# Refining a minibinder against a Nitrospirota ferredoxin

A tryptophan, set in a loop between a proline and a histidine, is the landmark of this site on the ferredoxin subunit of a Nitrospirota non-heme iron oxygenase. All structures and binding outcomes here are computational predictions rather than measurements.

Target sequence: MARFIRIAAVEEVGEPGSVITASDGDHEYAIANIDGTYHVIDNDCIHQGGPLGLGTLNDGIIECPWHAWQFDAKTGACLTRTGTGVKCYDVKIEDGEIKIAIP

Starting binder: SEEEEIIERMRRKFRKDIEKMREGRESKSAIRRFINRYLAEMKRYPEKSDDPELYRRIYEAAKRILRELLEEIQ

Predicted structure:
């Protein structure tokens, strides 16, 4: 059964076009604000573990700062190596807090 | 080089984030907390990579970059 955990406040992410990292203590996530909607994927780039939330976000695409691998921020799909990707999480916003579903 | 390219991408990201906070009139203490969050996350990356020495140097460069950007704030 899925449970929701809080990982960040919406204020921490900032305006549309922003991406940041967040942690629940054990796991790291990348949080993207795309046109006012928040999307959460795993932070570790599949290439060599680069931090996706420290990258750039342009037109819904996150570029990892280590080797410029590109990911669809809404789905986690890797555009640089098609057919691969990182996990994408179900998001809900409650009282200005970003929460994700964990199995 | 790989190292230089990674550092430049990170410098660009850090500058953009800090400038947005300054334009939003965030306090220097809020910006310092933001910087410390980045550094804490980056501190773990050498151990996650195939080349720990490279990513230690990148972490040290990030510390210097963020310190410099913070000092530019009066």
């Amino acid at each position: 059964m899925a449970r929701f955990i809080r990982i960040a406040a919406v204020e921490e992410v900032g305006e549309p076009g922003s991406v940041i990292t967040a942690s629940d203590g054990d796991h790291e996530y990348a949080i993207a604000n795309i046109d006012g909607t928040y999307h959460v994927i795993d932070n570790d780039c599949i290439h060599q573990g680069g931090p996706l939330g420290l990258g750039t976000l342009n037109d819904g695409i996150i570029e990892c700062p280590w080797h410029a691998w590109q990911f669809d921020a809404k789905t986690g799909a890797c555009l640089t190596r098609t057919g691969t990707g990182v996990k994408c999480y179900d998001v809900k916003i409650e009282d200005g807090e970003i929460k994700i579903a964990i199995p | 080089s790989e190292e230089e390219e990674i550092i430049e991408r990170m410098r660009r990201k850090f500058r953009k984030d800090i400038e947005k906070m300054r334009e939003g009139r965030e306090s220097k203490s809020a910006i310092r907390r933001f910087i410390n969050r980045y550094l804490a996350e980056m501190k773990r990356y050498p151990e996650k990579s195939d080349d720990p020495e490279l990513y230690r140097r990148i972490y040290e460069a990030a510390k210097r970059i963020l310190r410099e950007l913070l000092e530019e704030i009066q």

The 74-residue helical binder meets that tryptophan, target W66, with I6, Y45 and Y55. Each step edits the parent sequence, the best design so far, and is compared with it. Target residues are marked as such; the others belong to the binder.

## Step 1: I to M at position 6

As a result of I to M at position 6, predicted affinity decreases. I6, in helix 1, packs against target W66, whereas the variant has no reliable pose. The compact, branched isoleucine may fit the ring better.

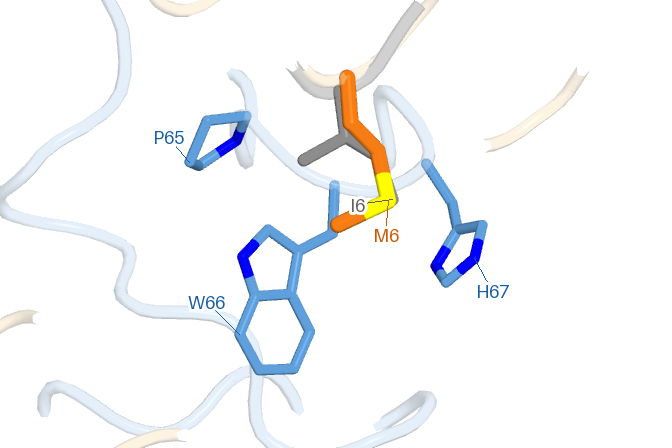
I to M at position 6 near target P65, W66 and H67, with the old side chain gray, the new one orange and target residues blue. In every panel, a dashed line is a polar contact in that particular model; the text follows the consensus of the predictions, so the two can differ.

## Step 2: Y to M at position 45

With Y to M at position 45 applied, predicted binding is roughly maintained. This helix 2 residue loses its hydrogen bonds to target E28 and N43 but still packs against target P51 and W66, suggesting that packing matters more. The parent sequence stays.

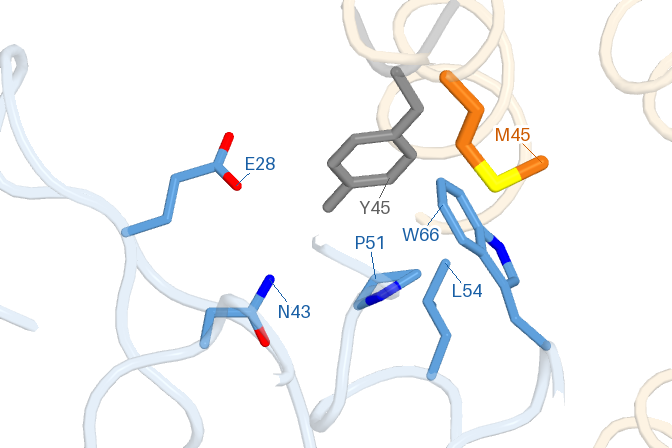
Y to M at position 45 near target E28, N43, P51 and W66.

## Step 3: R to K at position 37, R to M at position 44

The computed verdict on these helix 2 replacements is improved binding. R37 only grazes target E12 and I20, while K37 hydrogen-bonds to target T21, backbone included. M44 gives up the salt bridge to target E28, and Y45 loses its hydrogen bonds. Both replacements enter the parent sequence.

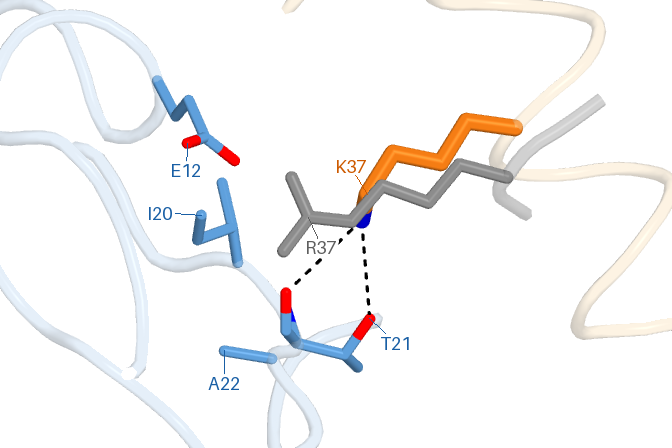
R to K at position 37 near target E12, I20 and T21.

## Step 4: M to L at position 10

As a result of M to L at position 10, predicted affinity rises sharply. Methionine hardly reaches target P65 from helix 1, but leucine packs against target P65 and W66, probably filling this nonpolar spot more snugly. F34 also settles against target I20. L10 is carried forward.

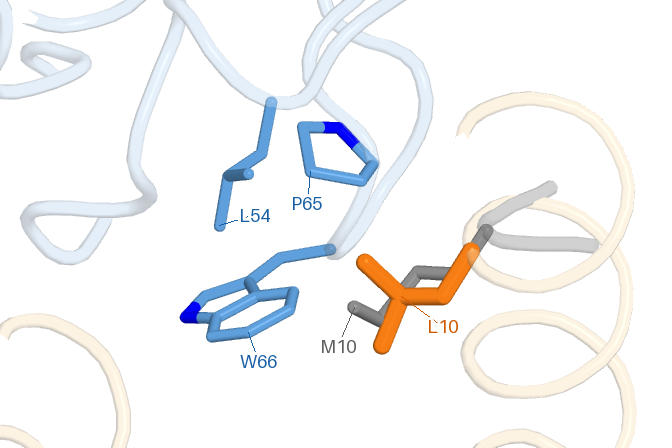
M to L at position 10 near target L54, P65 and W66.

## Step 5: L to W at position 10

With L to W at position 10 applied, predicted binding is greatly reduced, and no dependable pose emerges. The space leucine occupies beside target P65 and W66 is probably too small for an indole ring.

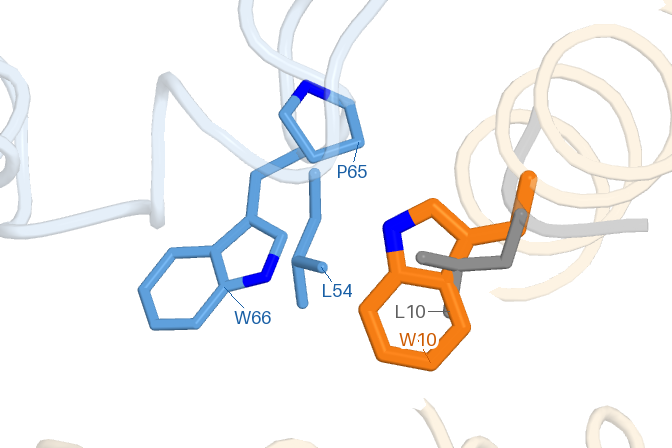
L to W at position 10 near target L54, P65 and W66.

## Step 6: K to L at position 13

The computed verdict on K to L at position 13 is much weaker binding, with no trustworthy pose. From helix 1, K13 packs against target L54 and G55 and hydrogen-bonds to the backbone of target V19 and G55. Leucine cannot supply those bonds, which likely anchor the helix.

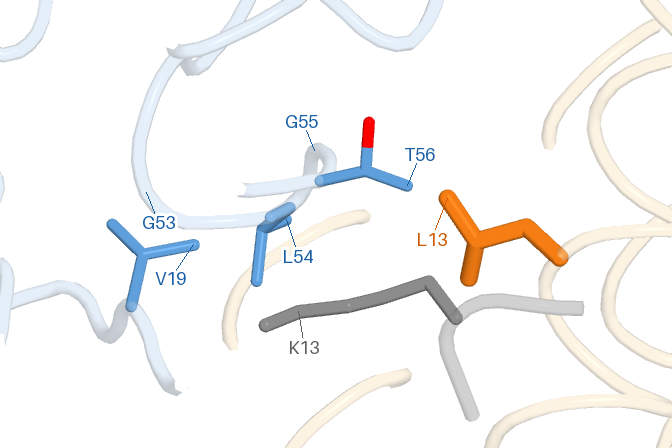
K to L at position 13 near target V19, L54 and G55.

## Step 7: L to F at position 10, Y to W at position 55

As a result of these replacements, predicted affinity falls steeply. F10 keeps target P65 but trades target W66 for target L54. W55, in helix 3, packs against target W66 as tyrosine does. Crowding at position 10 would agree with step 5, though either replacement could be responsible.

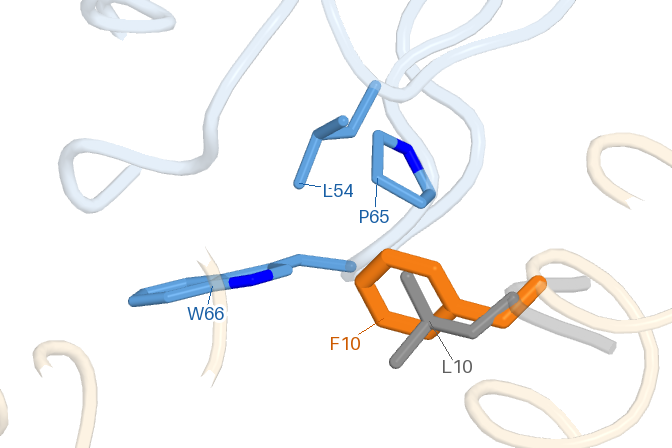
L to F at position 10 near target L54, P65 and W66.

## Step 8: I to R at position 6

With I to R at position 6 applied, predicted binding is severely reduced, and no credible pose is found. Together with step 1, this suggests that longer, flexible side chains substitute poorly for isoleucine against target W66, especially when charged.

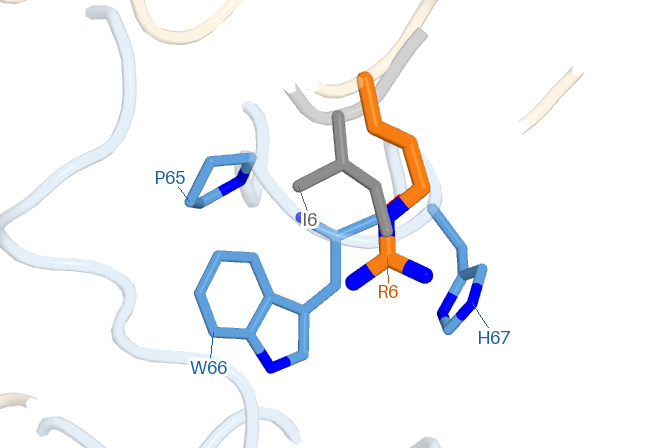
I to R at position 6, laid onto the parent sequence's pose, near target P65, W66 and H67.

## Step 9: E to D at position 41

The computed verdict on E to D at position 41 is improved binding. E41, in helix 2, hydrogen-bonds to target N43 but lies near the like charge of target E28. The shorter aspartate bonds to target T21 instead, plausibly easing repulsion. D41 joins the parent sequence.

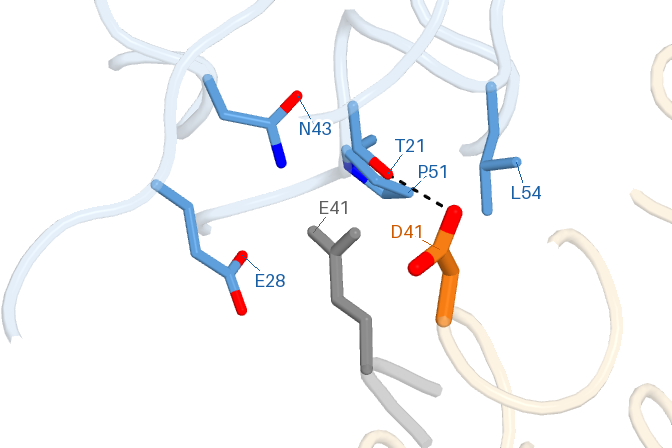
E to D at position 41 near target T21, E28 and N43.

## Step 10: M to R at position 44

As a result of M to R at position 44, predicted affinity roughly holds. Methionine only brushes target E28, and arginine restores the salt bridge. The bridge apparently adds little, which points to K37 as the likelier source of the gain in step 3. M44 stays.

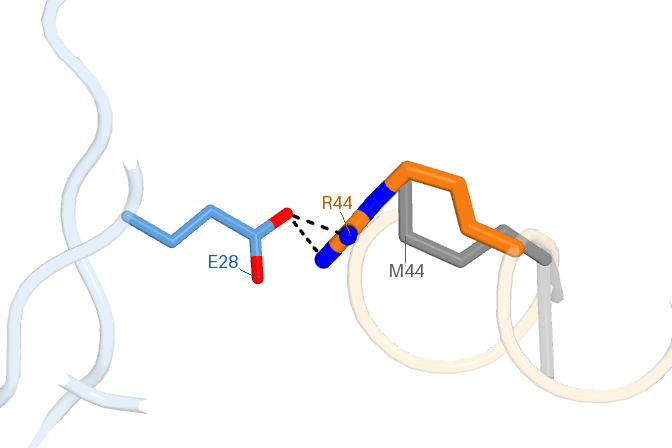
M to R at position 44 near target E28.

## Step 11: Y to M at position 45, Y to F at position 55

With both replacements applied, predicted binding is greatly reduced. Both positions still pack against target W66, although M45 loses target P51. Methionine is tolerated in step 2, so suspicion falls on F55 or the combination, but the contacts do not explain so large a drop.

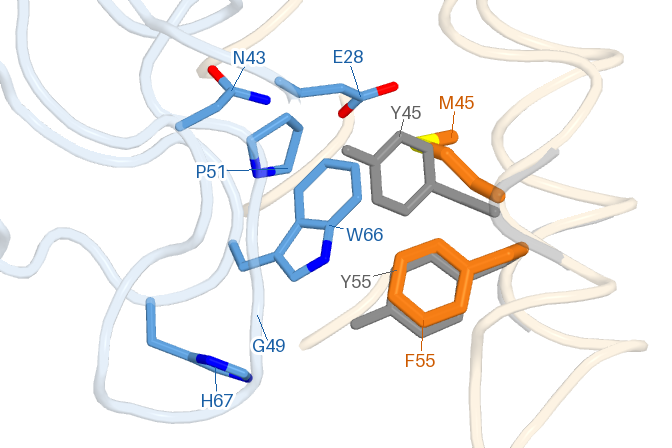
Y to M at position 45 and Y to F at position 55 near target P51 and W66.

## Step 12: R to K at position 12, Y to F at position 55

The computed verdict on this pair is reduced binding. Position 12, in helix 1, merely shifts from grazing target E63 to grazing target T56, and F55 keeps its packing against target W66. The tyrosine hydroxyl may matter, but neither replacement is tested alone.

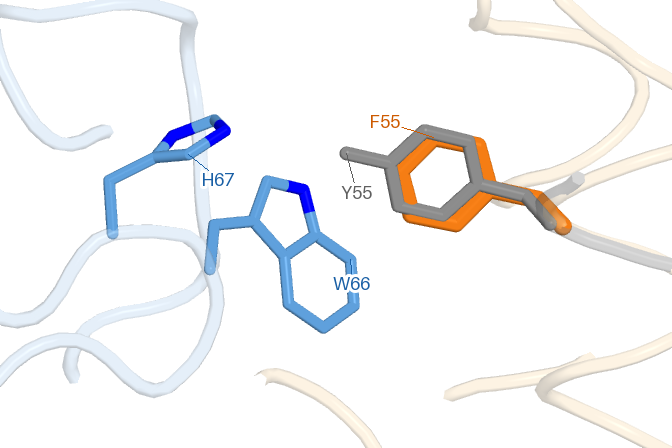
Y to F at position 55 near target W66 and H67.

## Step 13: R to S at position 9, K to Q at position 20

As a result of these helix 1 replacements, predicted affinity drops sharply, leaving no reliable pose. R9 hydrogen-bonds to the backbone of target P65 and W66 and packs against target P65, H67 and A68. K20 bonds to the backbone of target P16. Serine is probably too short to stand in for R9, though Q20 may share the blame.

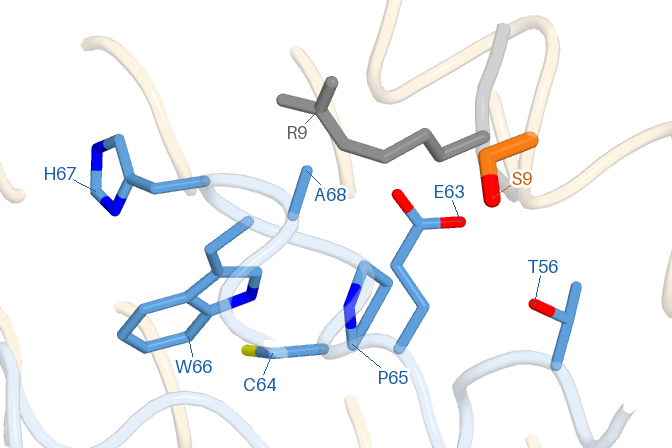
R to S at position 9 near target P65, W66, H67 and A68.

## Step 14: D to K at position 41, M to D at position 44

With these replacements applied, predicted binding is reduced. K41 gains a salt bridge to target E28, while D44 makes no lasting contact. Both position 41 and K37 lose their hydrogen bonds to target T21, a loss that may outweigh the new charge pair.

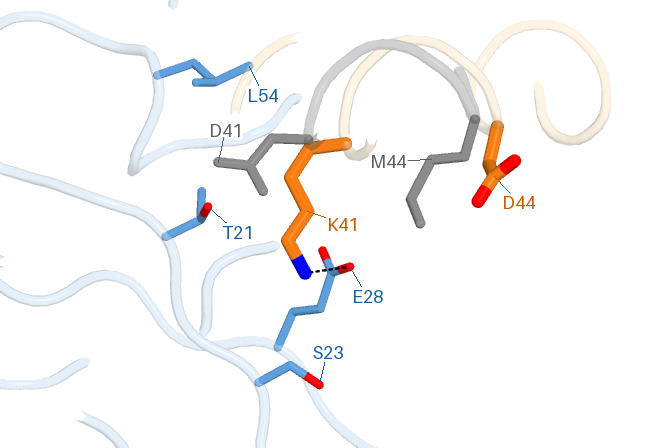
D to K at position 41 and M to D at position 44 near target T21 and E28.

## Step 15: E to Q at position 2, F to L at position 34

The computed verdict on this pair is essentially unchanged binding. Q2, in helix 1, keeps glutamate's packing against target H67 but not its hydrogen bond. L34, in helix 2, loses phenylalanine's contact with target I20. Both lost contacts look dispensable, and the parent sequence stays.

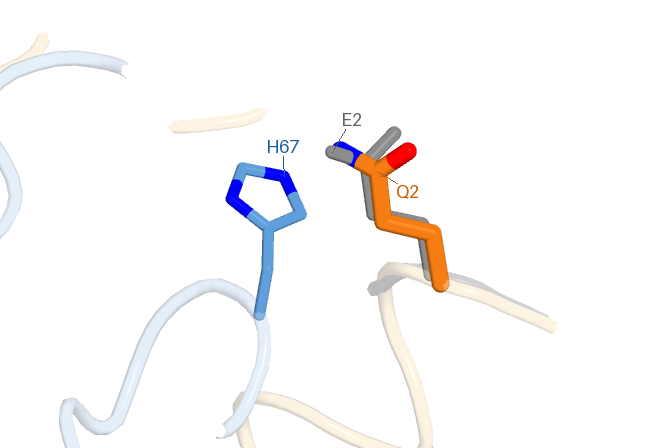
E to Q at position 2 near target H67.

## Step 16: K to Q at position 16, K to R at position 20

As a result of these helix 1 replacements, predicted affinity increases. Q16 gives up hydrogen bonds to target N58 and the backbone of target L57. R20 trades the backbone bond to target P16 for bonds to target S18 and the backbone of target G17, and packs against target E15 and G17. Its broad guanidinium group may suit this edge, and R12 also gains a salt bridge to target E63. Both replacements are kept, their separate effects unknown.

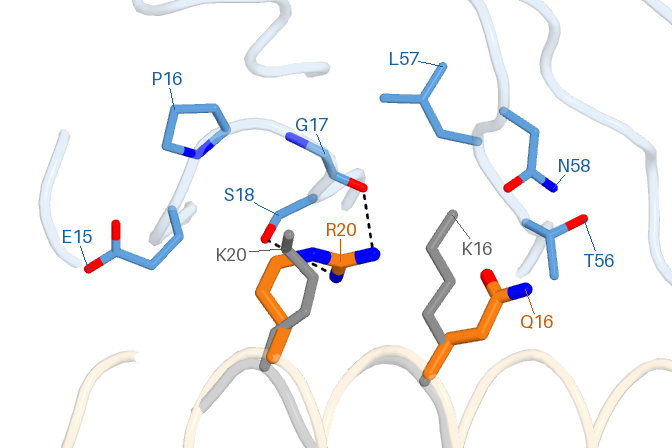
K to R at position 20 and K to Q at position 16 near target G17, S18, L57 and N58.

## Step 17: M to V at position 42, Y to M at position 45

With these helix 2 replacements applied, predicted binding is enhanced. V42, like methionine, only skims target L54, and M45 keeps target W66 but loses target P51. S49 now packs against target W66 and F34 against target E12 and V13, while L10 loses target W66. Smaller side chains may let the helix reseat, although the contacts do not settle this. Both replacements are carried forward.

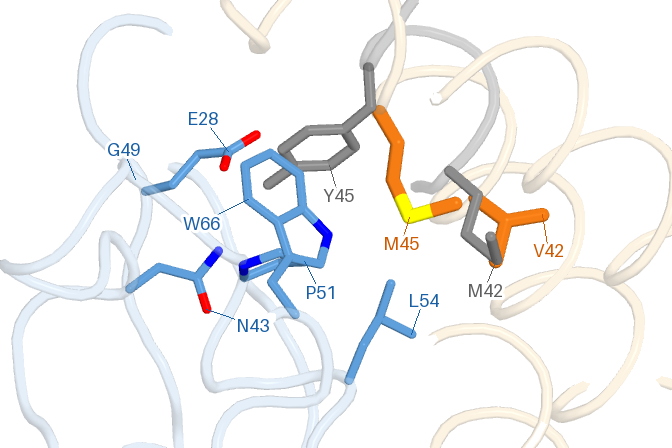
Y to M at position 45 and M to V at position 42 near target P51, L54 and W66.

## What this target wants from a binder

The best design comes from step 17, with a confidently modelled interface and much stronger predicted binding than the start.

Final binder: SEEEEIIERLRRKFRQDIERMREGRESKSAIRRFINKYLADVKMMPEKSDDPELYRRIYEAAKRILRELLEEIQ

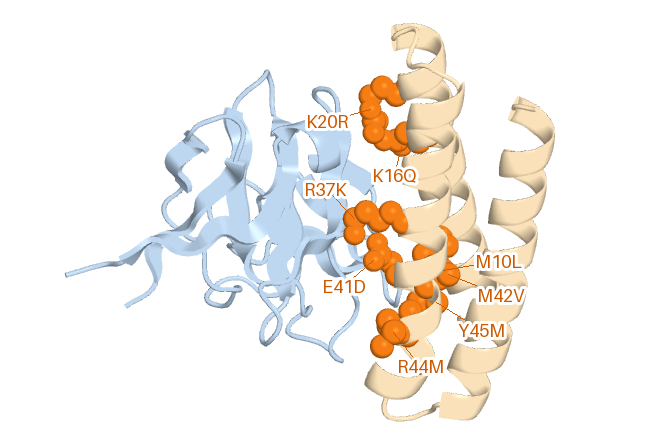
The final complex, with the target pale blue, the binder pale orange and side chains that differ from the start as orange spheres.

Around target P65 and W66, the predictions favor closely fitted packing: isoleucine at position 6, leucine at 10 and probably tyrosine at 55. Methionine at 45 can serve, depending on its neighbors. They also favor long, basic side chains that reach the target's backbone, namely K13 and, on evidence from paired replacements, R9 and R20. Target T21 appears best met by lysine at 37 and the short aspartate at 41.

The predictions disfavor aromatic bulk at position 10, methionine or arginine at 6, and removing the hydrogen-bond donor at 13. Adding a salt bridge to target E28 brings no predicted gain in the variants tried.